# Side-chain replacements in a minibinder against a DUF6952 protein

A tryptophan near the target's C-terminus lay against leucine, phenylalanine and tyrosine side chains of the starting design, a helical minibinder of 94 residues. The target was a DUF6952 family protein from Hymenobacter, or possibly one domain of it.

Target sequence: MQIPVITHLVETQSLASLQAAEVALLAGRPPAIDVPGADAAEQLTHVLVAQRWRHYMQAHGTGIAAARRAFAQRIRTWVGEQR

Starting design: EEEEEEDDEELDDSELYREFRRLKRQMAEEAMAELDQLAAANGNPEARRAARLLQAFFRTLRRMIRRGSPLDELYIVFEVFYDYIPRRIRRLKQ

In silico complex, binder last:
């Protein structure tokens, strides 16, 4: 996983384009947009993180740095969650 | 092929890395059991998609741990996949 790749995707792709790329990668197909990654697993990771940051940015009216911090911090609240 | 994993970083953060590995292992065991049950439904493309999601998660985390990625980056990946995988499996069951 490479943060600069995720940042680039968030800055250059619409949420719809990222969602379409996710669907393609999950189906074992190449994405319609250029998704950097060493293999399909890394490509999918980049697309999923970019989508989650995009959703956060739109929901809170914030930039990429805020989304990055939010996703790095939530592990504390997650630790107590049950299955 | 798997390789023997060692903690060559003996930092004060070692407790956080141990907890992260425990949660990862627990999620892997639970998700694998769910996917095995779903895979018994032959020809289910949703189960295949869930398997690709799970594969992406573990490959990414393993790669990052082996390279000594910062804990903040590991948390980002875990947060994204931890909610996503159980939700997708749940949707397959409805």
């Amino acid at each position: 996983m490479q943060i600069p790749v995720i940042t680039h995707l968030v800055e250059t792709q619409s949420l719809a384009s990222l969602q379409a790329a996710e669907v393609a990668l999950l189906a074992g197909r190449p994405p319609a947009i250029d998704v950097p990654g060493a293999d399909a697993a890394e490509q999918l990771t980049h697309v999923l993180v970019a989508q989650r940051w995009r959703h956060y940015m739109q929901a809170h009216g914030t930039g990429i740095a805020a989304a990055r911090r939010a996703f790095a911090q939530r592990i504390r609240t997650w630790v107590g969650e049950q299955r | 092929e798997e390789e023997e994993e060692e903690d060559d970083e003996e930092l004060d953060d070692s407790e956080l890395y141990r907890e992260f590995r425990r949660l990862k292992r627990q999620m892997a065991e639970e998700a694998m059991a769910e996917l095995d049950q779903l895979a018994a439904a032959n020809g289910n493309p949703e189960a295949r998609r869930a398997a690709r999601l799970l594969q992406a998660f573990f490959r990414t985390l393993r790669r990052m741990i082996r390279r000594g990625s910062p804990l903040d980056e590991l948390y980002i990946v875990f947060e994204v996949f931890y909610d996503y995988i159980p939700r997708r499996i749940r949707r397959l069951k409805q």

Nothing here was measured; every structure and outcome was predicted by computation. Each step altered the working design, the best one up to that point. Residues belong to the binder unless marked as the target's.

## Step 1

The replacements were Leu23Pro, Arg59Lys, Arg63His and Asp83Glu. Leu23 had touched target Trp78, the arginines target Ala41 and Asp39, and Asp83, faintly, target Arg52. The variant ranked lower. Glu83 formed salt bridges with target Arg52 and Arg74, but the other positions lost their old partners, and proline probably disturbed helix 1.

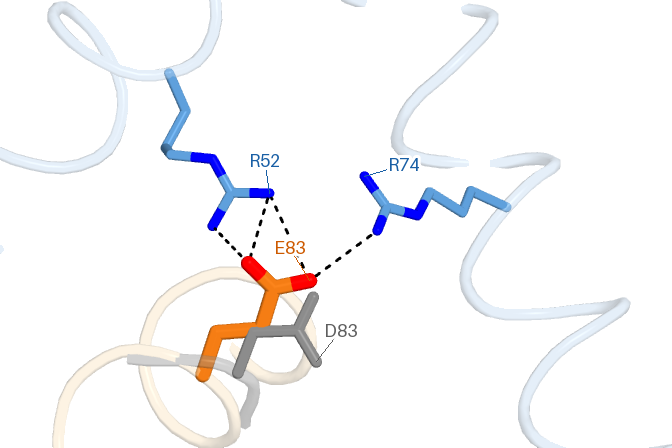
Asp83Glu with target Arg52 and Arg74; the old side chain is gray, the new one orange and target residues blue. The close-ups each come from a single predicted structure, whose polar contacts are dashed; a bond that most other predictions lack is treated as absent in the text.

## Step 2

Arg49Lys, Val80Arg and Tyr84Phe came together. Arg49 had touched target Leu26, Val80 sat among target Leu48, Val49, Arg52 and Phe71, and Tyr84 hydrogen-bonded to target Glu22. Predicted binding was far weaker, and no reliable complex emerged. Forcing a long, charged arginine into valine's largely nonpolar niche was a plausible cause.

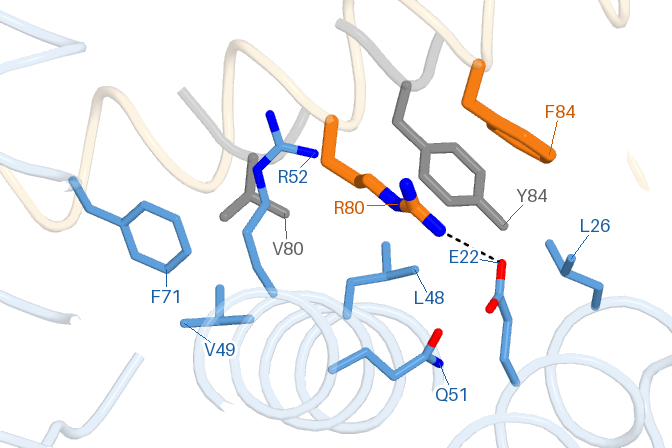
Val80Arg and Tyr84Phe with target Glu22, Leu48, Val49 and Phe71.

## Step 3

This step combined Glu30Lys, away from the interface, with Arg52Glu, Glu73Asp and Phe81Asn. Arg52 had bonded to the backbone of target Leu26, Glu73 touched target Met1 and Ile3, and Phe81 covered target Thr45 and Leu48. The ranking hardly moved, so the working design stayed. In a shifted pose, Asn81 hydrogen-bonded to target Thr45 and Arg49 to the target backbone, perhaps offsetting lost packing.

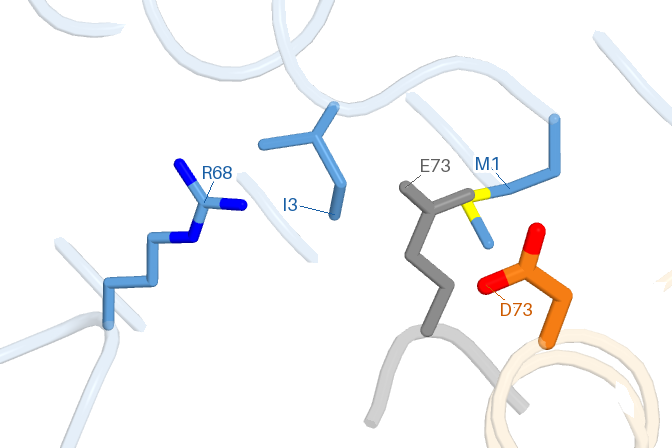
Glu73Asp with target Met1, Ile3 and Arg68.

## Step 4

Arg52Tyr, Met64Ile, Tyr75Phe and Tyr82Phe changed residues resting, respectively, on target Leu26, Met1, Ile75 and Trp78. The design was predicted to bind more weakly. Phe75 additionally reached target Arg76, but Tyr52 and Phe82 had no steady partners and Ile64 only grazed target Met1, losses that probably outweighed the gain.

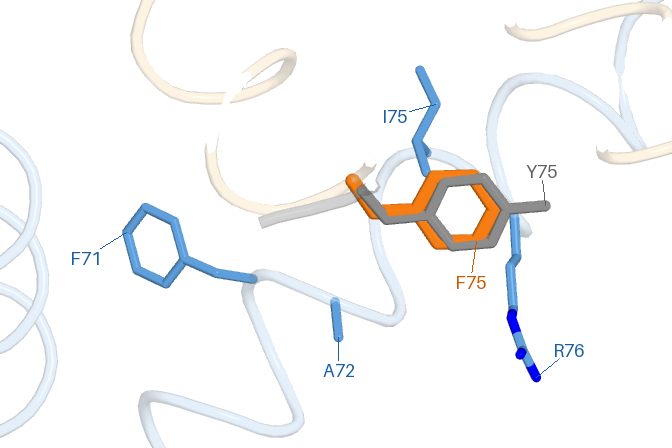
Tyr75Phe with target Ala72, Ile75 and Arg76.

## Step 5

Asp7Glu, outside the interface, accompanied Thr60Ile, Ile76Asp and Tyr84His. Thr60 and Tyr84 had hydrogen-bonded to target Thr45 and Glu22, while Ile76 nestled against target Val49, Trp53, Phe71 and Ala72. This variant ranked far lower and could not be placed with confidence. Burying aspartate's charge among nonpolar groups was likely costly.

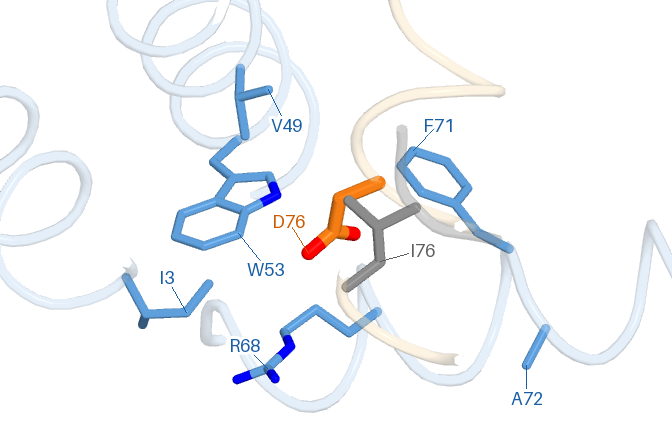
Ile76Asp with target Val49, Trp53 and Phe71.

## Step 6

Leu23Ile and Val77Ala altered contacts with target Trp78 and Met1, and Tyr84Leu removed the hydroxyl bonded to target Glu22. Predicted binding was about the same, and nothing was kept. Leu84 still touched target Leu48, while Glu73 gained a backbone hydrogen bond to target Ile3, which may have compensated.

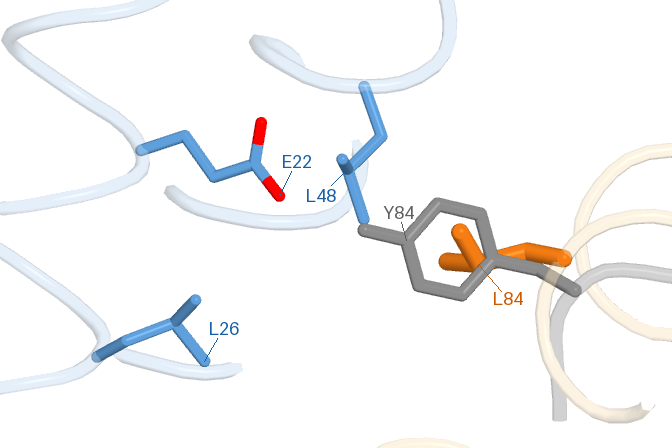
Tyr84Leu with target Glu22, Leu26 and Leu48.

## Step 7

Next came Arg59Asn, Glu73Gln and Val80Tyr. Arg59 had touched target Ala41, Glu73 the target's N-terminus, and Val80 the niche around target Val49. The result ranked lower. The binder sat differently, with Asn59 and Gln73 disengaged and Tyr80 hydrogen-bonded to target Glu22, suggesting that the ring did not fit valine's space.

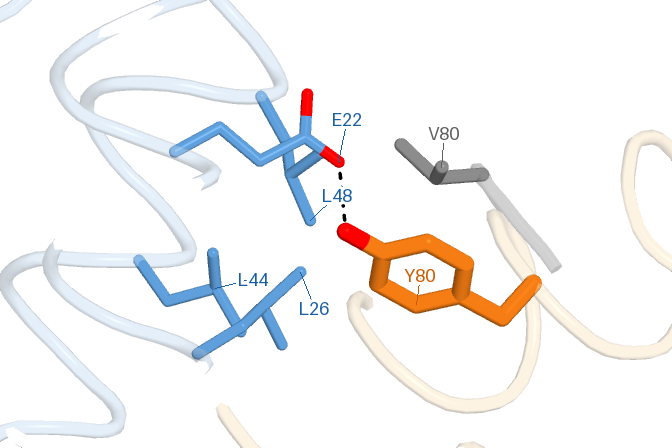
Val80Tyr with target Glu22 and Leu48, the old binder laid onto the new pose.

## Step 8

Thr60Val and Tyr84Arg replaced the hydrogen-bond partners of target Thr45 and Glu22, and Arg62Asp changed a residue without steady contacts. Predicted binding was stronger, and all three entered the working design. Val60, similar in size to threonine, lay against target Ala41 and Thr45. Arg84 formed a salt bridge with target Glu22 while still covering target Leu48. Either the packing or the charge pairing could have helped.

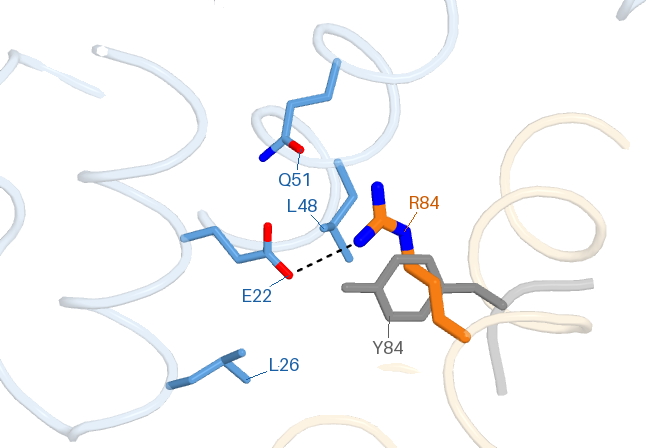
Tyr84Arg with target Glu22, Leu48 and Gln51.

## Step 9

Leu16His changed a helix 1 residue lying on target Val79; Met64Phe and Glu73Asn changed neighbors of target Met1. The variant ranked far below the new working design. Each new side chain kept its partner, so local contacts explained little, although Leu23 left target Trp78 and Val60 left target Thr45.

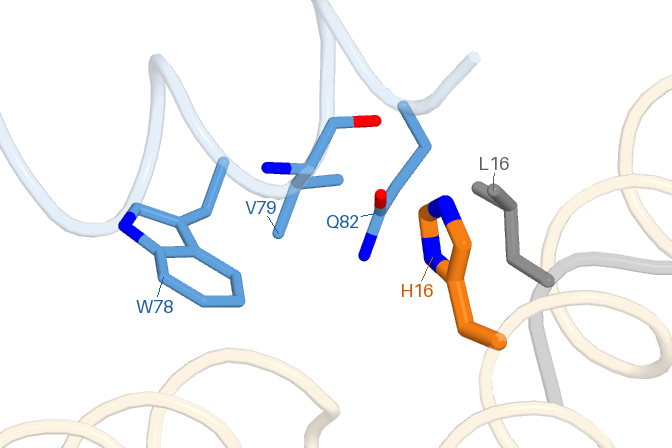
Leu16His with target Trp78, Val79 and Gln82, the old binder laid onto the new pose.

## Step 10

The replacements were Phe57Met, Asp72Met and Ile76Asn. Phe57 had no steady partner, Asp72 touched target Ala72, and Ile76 touched target Val49, Trp53 and Phe71. The variant was predicted to bind more tightly and became the working design. As the pose shifted, Met57 reached target Ala41 and Leu44, Met72 stayed on target Ala72, and Asn76 hydrogen-bonded to target Trp53. Unlike aspartate, asparagine offered that bond without a buried charge, which may explain the contrast with step 5.

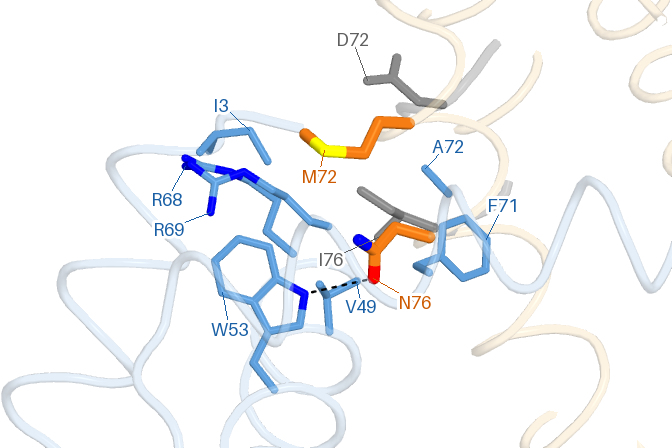
Ile76Asn and Asp72Met with target Trp53, Phe71 and Ala72.

## Step 11

Val60Met and Met64Val in helix 2 joined Glu79Leu and Asp83Gly in helix 3. Val60 had rested on target Ala41, Glu42 and Thr45, and Met64 on target Met1. Glu79 had paired with target Arg52 and Arg74, and Asp83 brushed the former. Predicted binding was much weaker, with no dependable pose. Lost salt bridges, crowding at position 60 and a helix loosened by glycine were all possible causes.

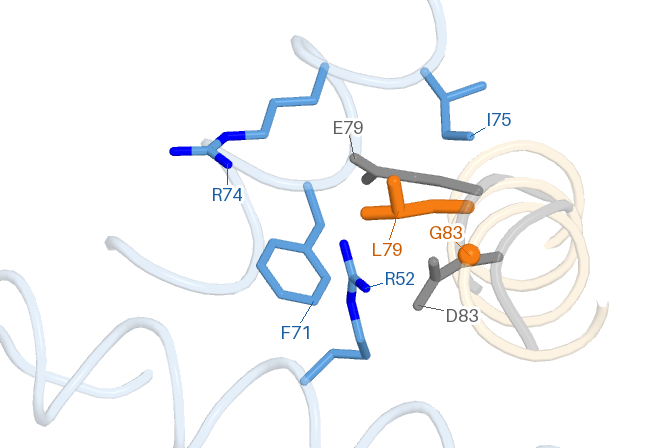
Glu79Leu and Asp83Gly with target Arg52, Phe71 and Arg74.

## Step 12

Leu11Met, Leu16Met, Glu46Tyr and Val80Leu were tried together. Both leucines had contacted target Arg76, Glu46 skimmed target Leu26 and Ala27, and Val80 met target Leu48, Val49 and Arg52. The design ranked far lower. The pose shifted, leaving Met11, Met16 and Tyr46 without steady contacts, and Leu80 lost target Arg52. Even slightly more bulk at position 80 may have displaced the binder.

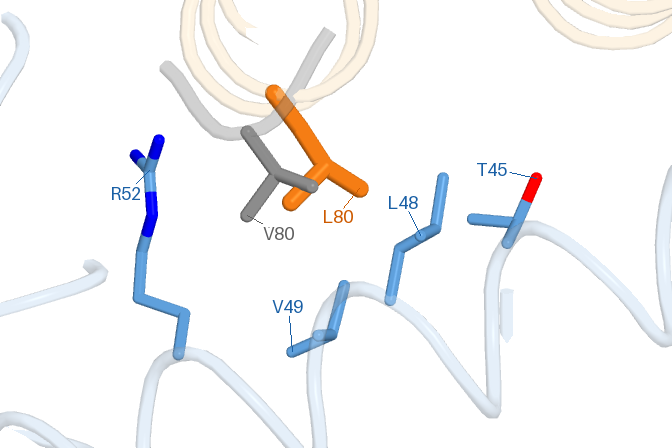
Val80Leu with target Leu48, Val49 and Arg52.

## Step 13

This step made Glu19Tyr, Arg67Ala, Glu73Met and Arg84Tyr. Glu19 had touched target Val79, Arg67 nothing steadily, and Glu73 target Met1 and Ile3, while Arg84 paired with target Glu22. Predicted binding was far stronger, and all were carried forward. Met73 extended to target Ile6, Tyr19 lay on target Val79, and the restored Tyr84 hydrogen-bonded to target Glu22. Exchanging carboxylates for less polar side chains beside hydrophobic residues probably helped, though no replacement was tested alone.

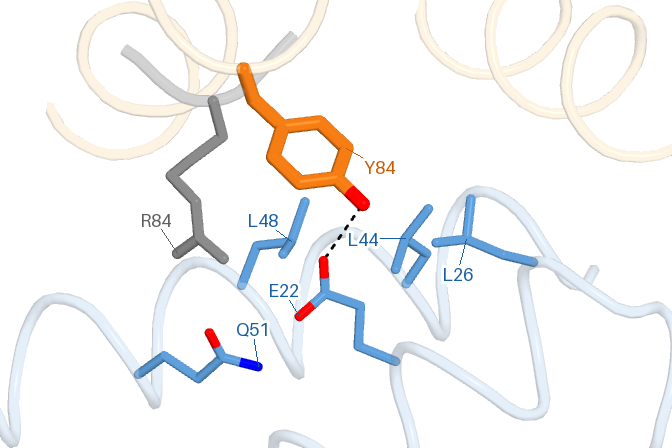
Arg84Tyr with target Glu22, Leu48 and Gln51.

## Step 14

Leu11Tyr and Leu23Ile, beside target Arg76 and Trp78, came with Tyr75Leu and Asn76Tyr. Tyr75 had spanned target Phe71, Arg74, Ile75 and Trp78. Both it and Asn76 hydrogen-bonded to target Arg52, and Asn76 also to target Trp53. The variant ranked far lower. Those bonds vanished, Leu75 retained only target Ile75, and Tyr11 disengaged. Tyr76 still lay against the target's aromatic rings, but that apparently could not compensate.

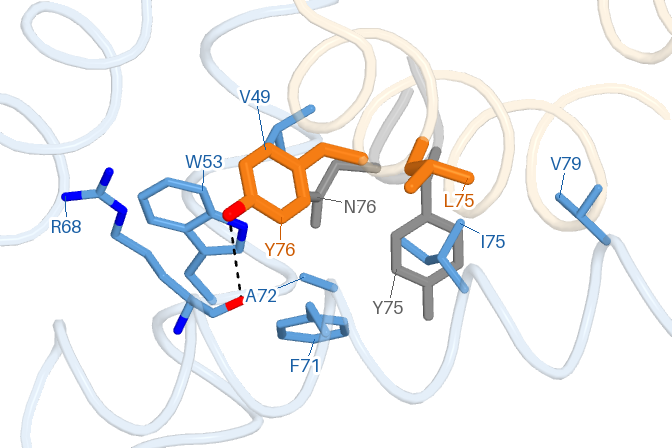
Asn76Tyr and Tyr75Leu with target Trp53, Phe71 and Ile75.

## Step 15

Met57Gln, Val60Leu and Met73Phe changed residues touching, respectively, target Leu44, the stretch around target Glu42, and the target's N-terminus. The design was predicted to bind far more weakly. Gln57 hydrogen-bonded to target Thr45 and Phe73 added target Gln2, but Arg63 lost its salt bridge to target Glu42 and Tyr75 its bond to target Arg52. Bulkier side chains may have disturbed the surrounding fit.

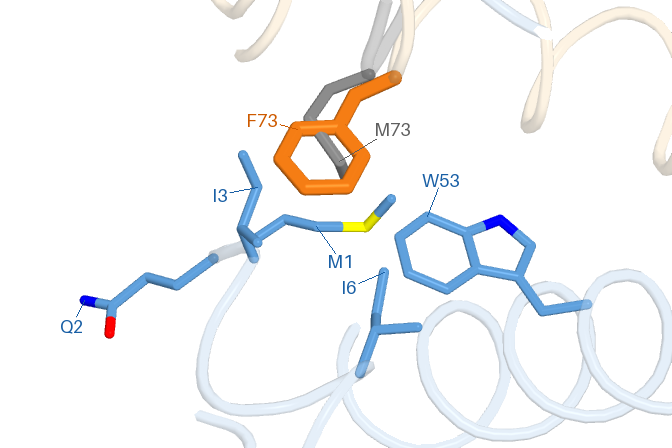
Met73Phe with target Met1, Gln2, Ile3 and Ile6.

## Step 16

Met73Ile, Val77Leu and Glu79Tyr all fell in helix 3. Met73 had touched target Met1, Ile3 and Ile6, Val77 target Thr45, and Glu79 target Arg52 and Trp78. The ranking was essentially unchanged, and the working design stayed. Ile73 lost target Ile6, whereas Leu77 gained target Met1 and Tyr79 preserved the packing without the salt bridge to target Arg52, perhaps an even trade.

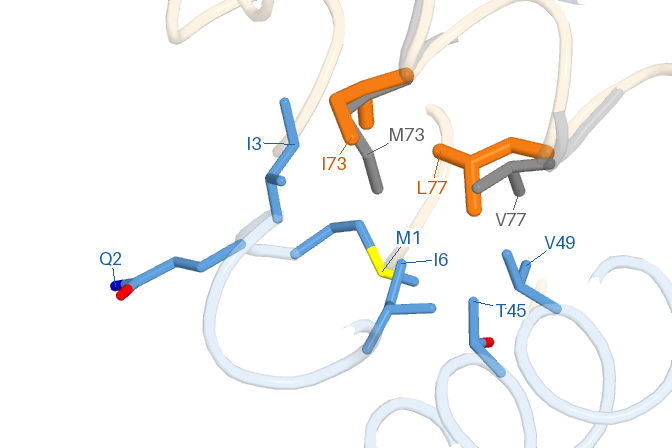
Met73Ile and Val77Leu with target Met1, Ile3, Ile6 and Thr45.

## The final design

The best design came from step 13 and ranked far above the start. It carried Glu19Tyr, Phe57Met, Thr60Val, Arg62Asp, Arg67Ala, Asp72Met, Glu73Met and Ile76Asn.

Final sequence: EEEEEEDDEELDDSELYRYFRRLKRQMAEEAMAELDQLAAANGNPEARRAARLLQAMFRVLDRMIRAGSPLMMLYNVFEVFYDYIPRRIRRLKQ

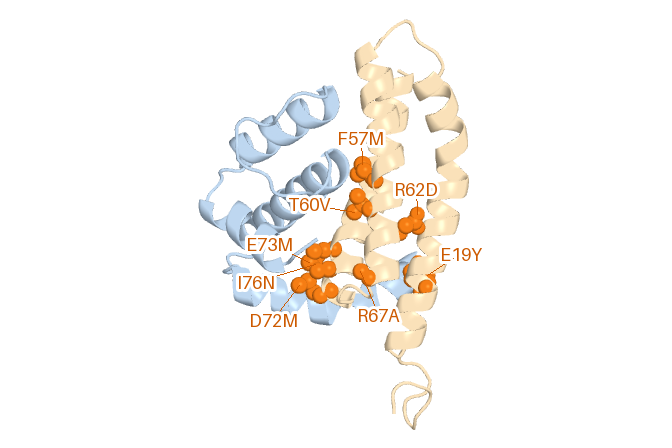
The final complex, with the target pale blue, the binder pale orange and side chains that differ from the start as orange spheres.

## What the predictions favored

Because replacements came in groups, these preferences remained inferences. Helix 3 carried the center of the interface. There the predictions favored a small valine at 80 against target Leu48 and Val49, a neutral asparagine at 76 bonding to target Trp53, and tyrosine at 75 bonding to target Arg52. Methionine at 72 and methionine or isoleucine at 73 suited the nonpolar surface around target Ile3. Position 84 accepted tyrosine, arginine or leucine over target Leu48.

On the flanks, the favored design placed Leu53, Met57 and a compact Val60 along target residues 40 to 45, Arg63 beside target Asp39 and Glu42, and Met64 on target Met1. Hydrophobic or aromatic side chains at 16, 19, 20, 23, 78 and 82 covered target Trp78 and Val79.

The predictions disfavored designs with anything larger than valine at 60 or 80, aspartate or tyrosine at 76, a substitute for Met64, or proline or glycine introduced into an interface helix.